Designing a minibinder against a Streptomyces helix-turn-helix domain

The target was a helix-turn-helix domain-containing protein from Streptomyces, possibly represented here by just one domain.

Target sequence: MFSDDQLEVLQAMVRAGTLARAARELGMTPLAVCRRLAEVEAVLGQAVLQPYGRHIRLTRAAGRLARELALTGDP

Its binding site combined helices, strands and loops, with nonpolar side chains lying among charged ones. The binder was a helical protein of 79 residues.

Starting design: MSEEEKAEGYAAELGALPKSPKKRKEIVEFMLKVGREFQKVDPEDDDATEEILLRAAREFQKKFGLSRLKSYALAYALQ

This is the structural model for those sequences.
């Protein structure tokens, strides 16, 4: 379903809250983060990022998915 | 590679390169402008950098009909 790299980016977005902070946490460029999230968006079939104030964060749907995956990955 | 060639390559890779030669020139020129805007701010200033991104992304969406995520990616391409 999702690769390890895709899951890592999605989880960093949950932890960091914004695209810029997630990129710094991962040691990736913001472009690289966007590329991974485009792959996630293609699998999910709906938008994964939204503007929020002056920042960019996960949509509600993507955030719910990320939290659900973290729970199922923690037996 | 020139900056123009890099910009065009990123746009092509992202599936965002217009078919029209006129529009291709326009999107490349705008990408370069956005890259120059990033050079004028502290890259660790999240407010300033994400404000540039959101402003540029709105224009990519409006002028070139791009999806939100492609517009974000393209705005960051030359940061």
């Amino acid at each position: 379903m999702f690769s390890d790299d895709q899951l890592e980016v999605l989880q960093a977005m949950v932890r960091a809250g914004t695209l810029a902070r997630a990129a710094r946490e991962l040691g990736m460029t913001p472009l690289a983060v966007c590329r991974r999230l485009a792959e996630v968006e293609a699998v999910l079939g709906q938008a994964v990022l939204q503007p929020y104030g002056r920042h960019i964060r996960l949509t509600r749907a993507a955030g719910r998915l990320a939290r659900e995956l973290a729970l199922t990955g923690d037996p | 590679m020139s900056e123009e060639e890099k910009a065009e390559g990123y746009a092509a890779e992202l599936g965002a390169l217009p078919k029209s030669p006129k529009k291709r020139k326009e999107i490349v020129e705008f990408m370069l402008k956005v890259g120059r805007e990033f050079q004028k701010v502290d890259p660790e200033d999240d407010d300033a950098t994400e404000e540039i991104l959101l402003r540029a992304a709105r224009e990519f969406q409006k002028k070139f009909g791009l999806s939100r995520l492609k517009s974000y990616a393209l705005a960051y391409a030359l940061q």

All structures and effects below were computed, and none was confirmed by experiment. Each candidate was made from, and compared with, the best design so far, called the reference. Mutations always refer to the binder.

1. E13L with E50K was predicted to diminish binding sharply. Binder Glu13 had formed a salt bridge with target Arg35, and binder Glu50 had hydrogen-bonded to target His55 and the backbone of Ala20 and Ile56. The candidate could not be placed reliably, perhaps because neither leucine nor lysine can accept hydrogen bonds as a carboxylate does.

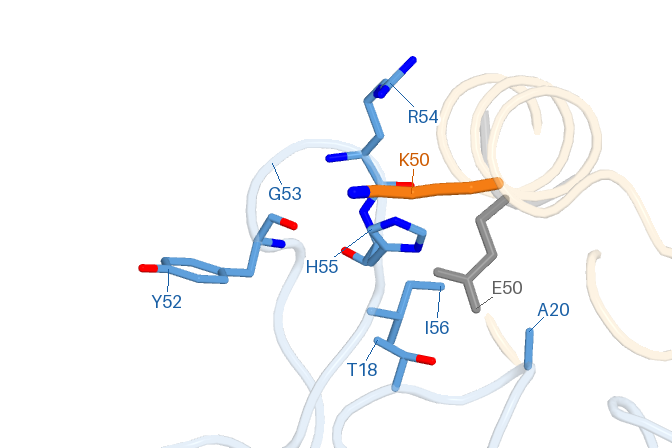
E50K overlaid on the reference pose near target Ala20, His55 and Ile56, with the old side chain gray, the new one orange and target residues blue. Dashes in these pictures mark polar contacts in a single prediction; some don't hold up in repeat predictions, and the text doesn't count them.

2. S67T with L69A left predicted binding about unchanged. On helix 4, binder Leu69 had rested against target Cys34, Leu37, Ala38, Glu41 and Leu49. Alanine reached only Ala38 and Glu41, but its backbone and the binder's new Thr67, in a loop, hydrogen-bonded to Glu41, possibly offsetting the lost packing. The reference stayed.

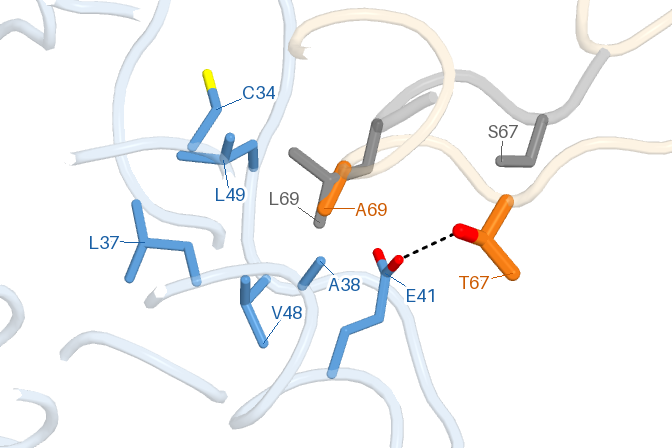
L69A and S67T beside target Leu37, Ala38 and Glu41.

3. Y72F and A73L together were predicted to diminish binding. Binder Tyr72 had lain against target Leu49 and Ile56, while binder Ala73 only grazed target Leu31 and Cys34. With the candidate's placement uncertain, a missing hydroxyl and crowding by leucine both remained possible causes.

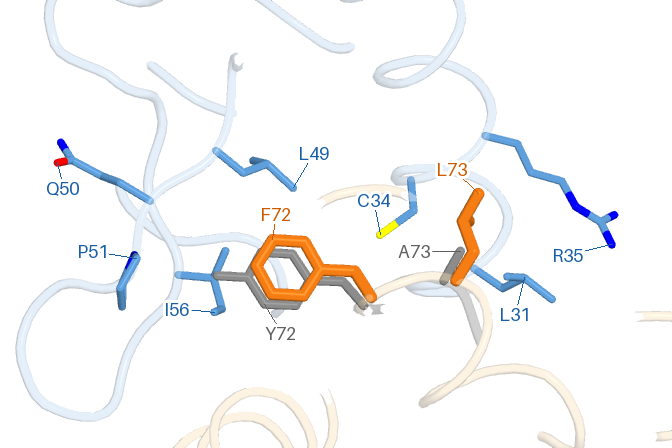
Y72F and A73L with target Leu31, Cys34, Leu49 and Ile56.

4. Y10H with R68S was predicted to boost binding greatly. On helix 1, binder His10 touched target Leu31 as tyrosine had. Binder Ser68 gave up arginine's hydrogen bond to the target Leu49 backbone and its contacts with Gln50 and Pro51. Elsewhere, binder Asp46 gained contact with target Arg21, and binder Glu50 traded target Ala20 for Thr18. These shifts did not readily explain the gain or single out either mutation. Both were carried into the new reference.

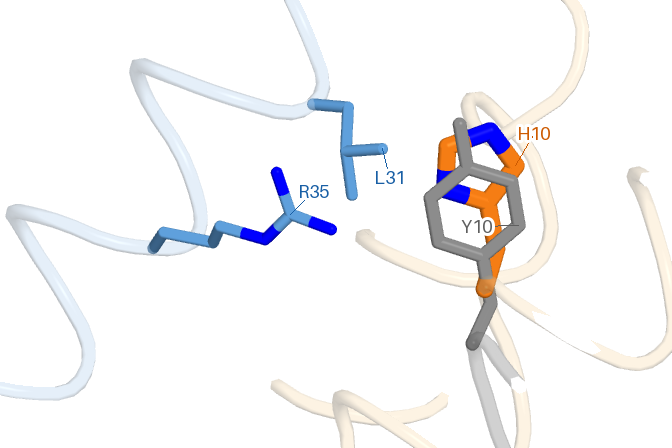
Y10H near target Leu31 and Arg35.

5. S67T with L69A, applied to this new reference, was predicted to diminish binding. Binder Thr67 and the Ala69 backbone again hydrogen-bonded to target Glu41, as did binder Ser68. However, binder Asp46 lost its salt bridge with target Arg21, and binder Glu50 left target Thr18. The same mutations had been neutral before, so their effect apparently depended on the surrounding sequence.

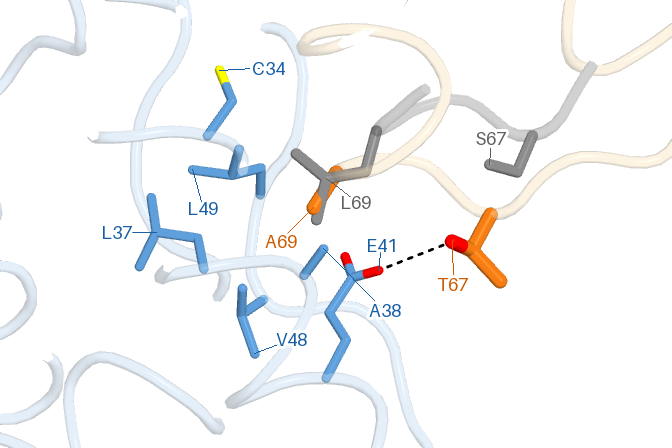
L69A and S67T near target Leu37, Ala38 and Glu41.

6. Pairing Q61V with L69A was also predicted to diminish binding. Binder position 61, on helix 3, had no lasting target contact as either residue. Ala69 retained leucine's neighbours, target Leu37, Ala38 and Glu41, but the contacts with target Arg21 and Thr18 vanished again. This repetition suggested L69A as the common cause.

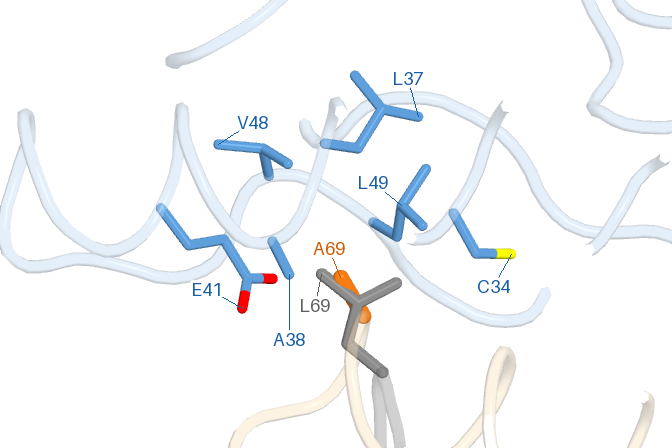
L69A facing target Leu37, Ala38 and Glu41.

7. E50D with L69F was predicted to diminish binding substantially. The shorter binder Asp50 kept its bonds to target His55 and Arg57 but no longer reached Thr18 or the Ile56 backbone. Binder Phe69 extended its contacts to target Cys34, Val48 and Leu49. Wider contact did not ensure a better design: the ring may have fitted poorly, or the lost backbone bond may have outweighed it.

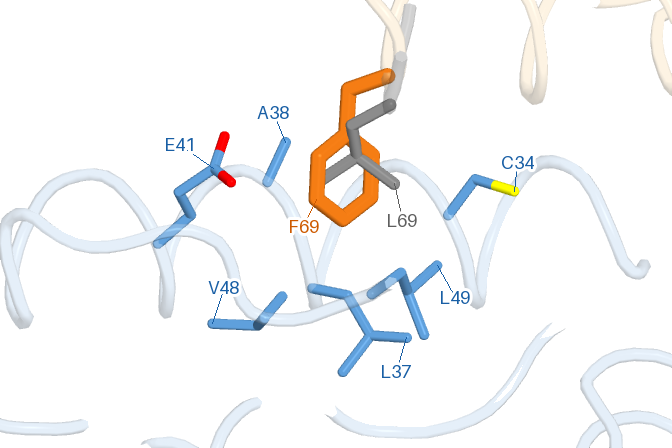
L69F among target Cys34, Leu37, Val48 and Leu49.

8. L53V and Q61V together were predicted to boost binding. Binder Val53 touched target Ile56 as leucine had, and Val61 made no lasting target contact. On the same helix, binder Asp47 gained packing and a salt bridge with target Arg54, while binder Asp46 exchanged packing against target Arg21 for Ala20. Helix 3 may have settled more favorably, though neither mutation could be credited alone. Both joined Y10H and R68S in the reference.

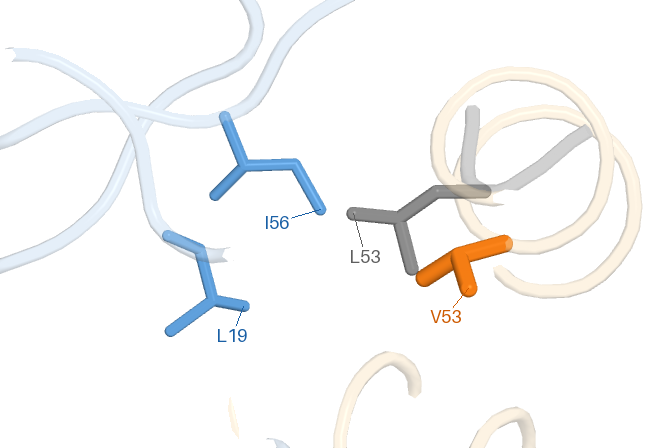
L53V beside target Leu19 and Ile56.

9. For E50L with L54F, the prediction was greatly diminished binding. Leucine removed the carboxylate through which binder Glu50 bonded to target Ala20, His55 and Ile56. Phenylalanine enlarged binder Leu54, which had nestled against target Pro51, Arg54, His55 and Ile56. No dependable arrangement emerged, so lost hydrogen bonds and excess bulk were only plausible explanations.

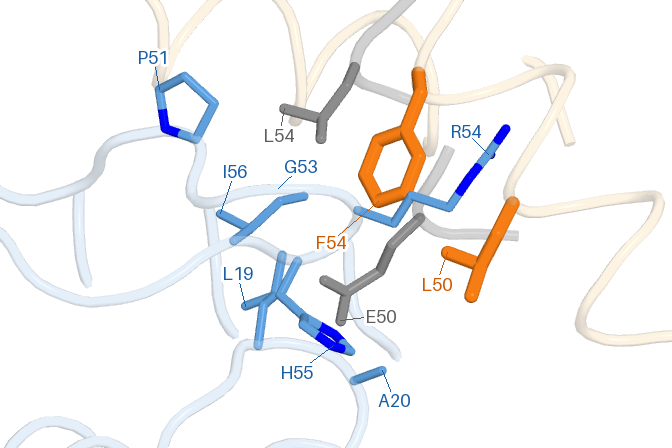
L54F and E50L near target Ala20, Pro51, His55 and Ile56.

10. E13Q with Y76F was predicted to diminish binding severely. Glutamine removed the charge that paired binder Glu13 with target Arg35. Phenylalanine removed the hydroxyl of binder Tyr76, which had covered target Leu19, Pro30, Leu31 and Cys34. Although both changes were conservative, the model could not position the candidate with confidence.

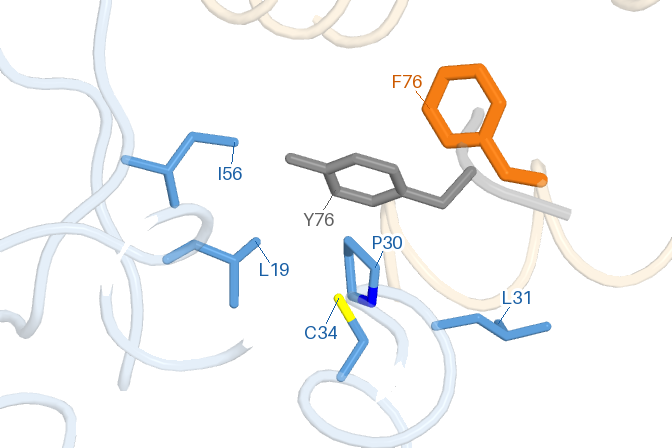
Y76F overlaid on the reference pose near target Leu19, Pro30, Leu31 and Cys34.

11. Combining D46S with A77V was predicted to diminish binding. Binder Ser46 offered target Arg24 only a hydrogen bond in place of a salt bridge, and neighbouring Asp47 lost its hold on target Arg54 and His55. Binder Val77 met target Leu31 more fully than alanine had, but this apparently did not repay the polar losses.

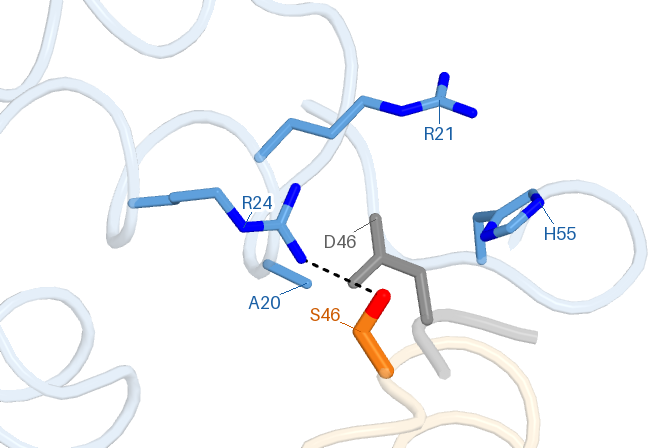
D46S near target Ala20, Arg21 and Arg24.

12. L69F with Y76L was predicted to diminish binding steeply. On helix 4, a ring replaced the leucine beside target Leu37 and Ala38, while leucine replaced the ring over target Leu19 and Pro30. The resulting complex was uncertain, suggesting that these two hydrophobic shapes were not interchangeable.

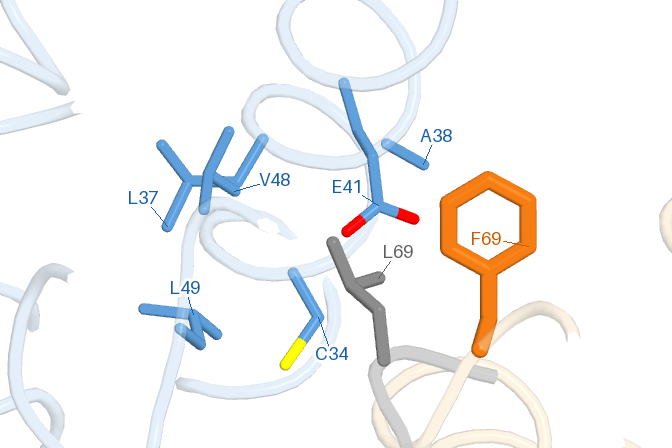
L69F overlaid on the reference pose near target Cys34, Leu37 and Ala38.

13. A large drop in binding was predicted for L54Q with L69F. Glutamine put a polar amide where binder Leu54 had met target Pro51 and Ile56, and burying an unpaired amide is generally costly. The candidate had no reliable placement, however, and Phe69 could equally have been responsible.

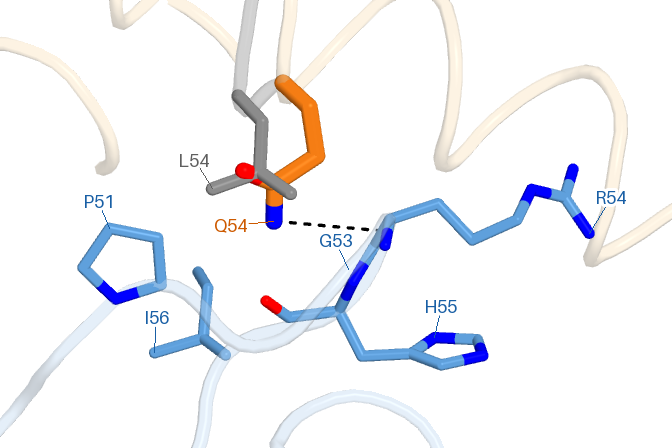
L54Q beside target Pro51, Arg54, His55 and Ile56.

14. E13P with Y76F was predicted to diminish binding drastically, leaving the binder's position unresolved. Proline could not preserve the salt bridge to target Arg35 and may have distorted helix 1. As in candidate 10, the loss of binder Glu13 could not be separated from that of the Tyr76 hydroxyl.

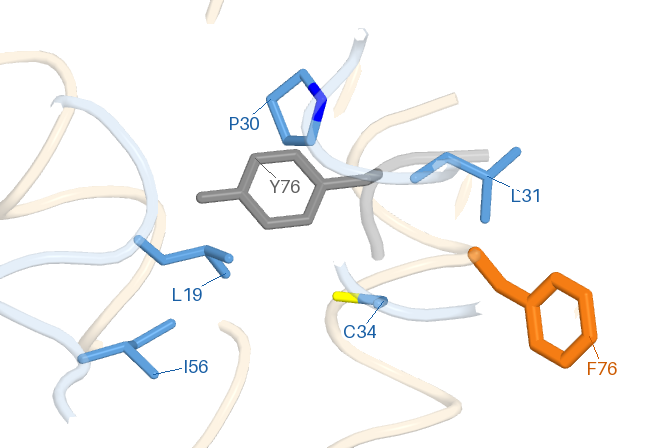
Y76F overlaid on the reference pose beside target Leu19, Pro30 and Leu31.

15. Together, L69V and Y76L were predicted to diminish binding. Binder Val69 no longer reached target Cys34, and binder Leu76 kept target Pro30 and Leu31 but lost Leu19 and Cys34. The smaller side chains probably left this surface underfilled. The penalty was milder than in candidate 12, which also carried Y76L, suggesting that valine suited position 69 better than phenylalanine did.

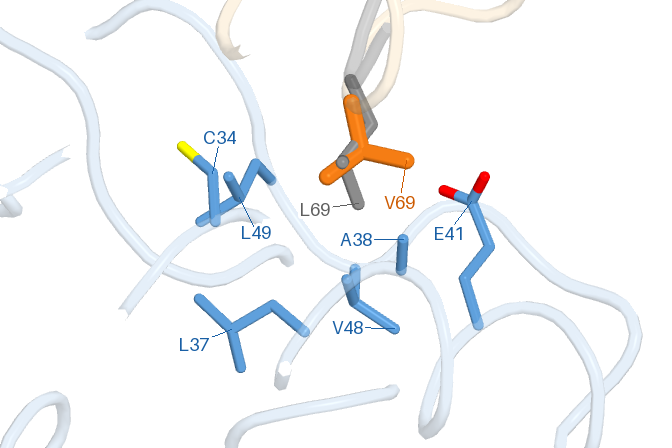
L69V near target Cys34, Leu37, Ala38 and Glu41.

16. D46V with Y72L was predicted to diminish binding heavily. Binder Val46 lost the salt bridge to target Arg24 and merely brushed Ala20. Binder Leu72 still met target Leu49 and Ile56, although binder Val53 lost contact with Ile56. As with D46S, removing the charge was a plausible cause, but the missing ring may also have mattered.

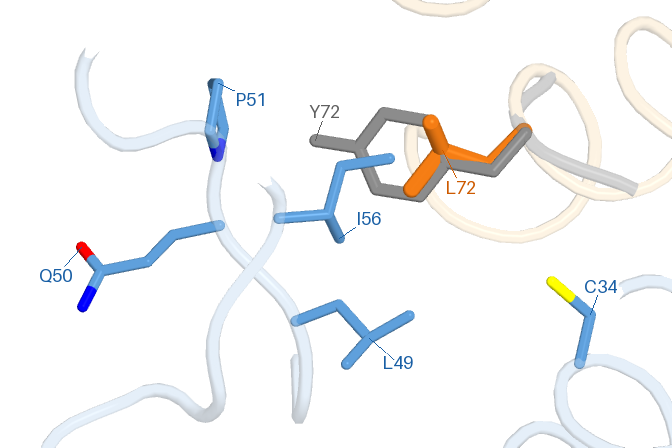
Y72L against target Leu49 and Ile56.

17. D47K with E50R was predicted to diminish binding strongly. Binder Lys47 lost aspartate's bonds to target Arg54 and His55. Binder Arg50 hydrogen-bonded to the target Arg54 backbone but abandoned those of Ala20 and Ile56. Both positive charges were probably unwelcome on this arginine-rich surface.

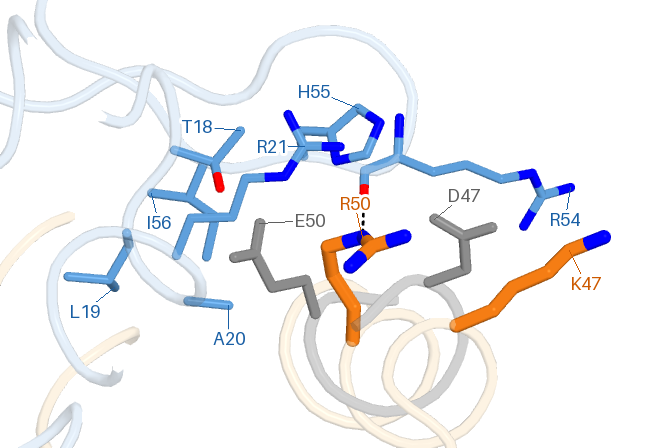
E50R and D47K near target Ala20, Arg54, His55 and Ile56.

Candidate 8 was the best overall, carrying Y10H, L53V, Q61V and R68S. It was predicted to bind far better than the starting design, with a confidently modelled interface.

Final design: MSEEEKAEGHAAELGALPKSPKKRKEIVEFMLKVGREFQKVDPEDDDATEEIVLRAAREFVKKFGLSSLKSYALAYALQ

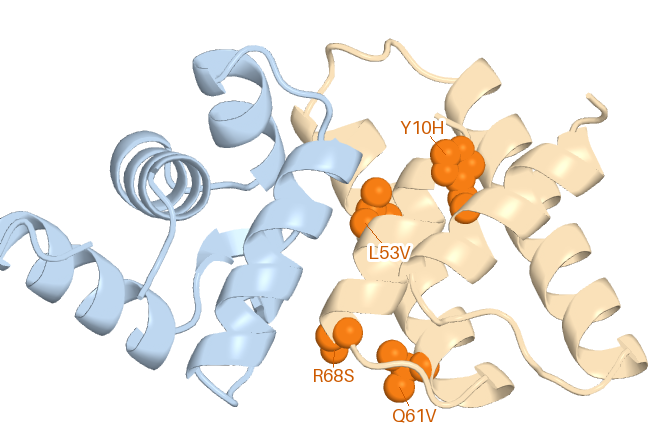
The final complex, with the target pale blue, the binder pale orange and side chains that differ from the start as orange spheres.

Because mutations came in pairs, preferences at single positions remained inferences. The predictions favored acidic binder residues facing the target's arginines: Glu13 at Arg35, Asp46 at Arg24, and Asp47 and Glu51 at Arg54. Binder His10 added a hydrogen bond to target Arg35. At binder position 50, they favored glutamate, long enough to reach the target backbone at Ala20 and Ile56 while bonding to His55.

For the nonpolar surface, they favored binder Val53 and Leu54 around target Ile56, and Leu69 against target Cys34, Leu37 and Ala38. Binder Tyr72 suited target Leu49 and Ile56, and binder Tyr76 suited target Leu19, Pro30, Leu31 and Cys34. Binder Val61 and Ser68 belonged to the favored combination without steady contacts of their own.

The predictions argued against neutralizing or reversing the tested acidic residues, shortening Glu50, making position 54 polar or aromatic, enlarging or shrinking Leu69 in the improved designs, and replacing Tyr72 or Tyr76.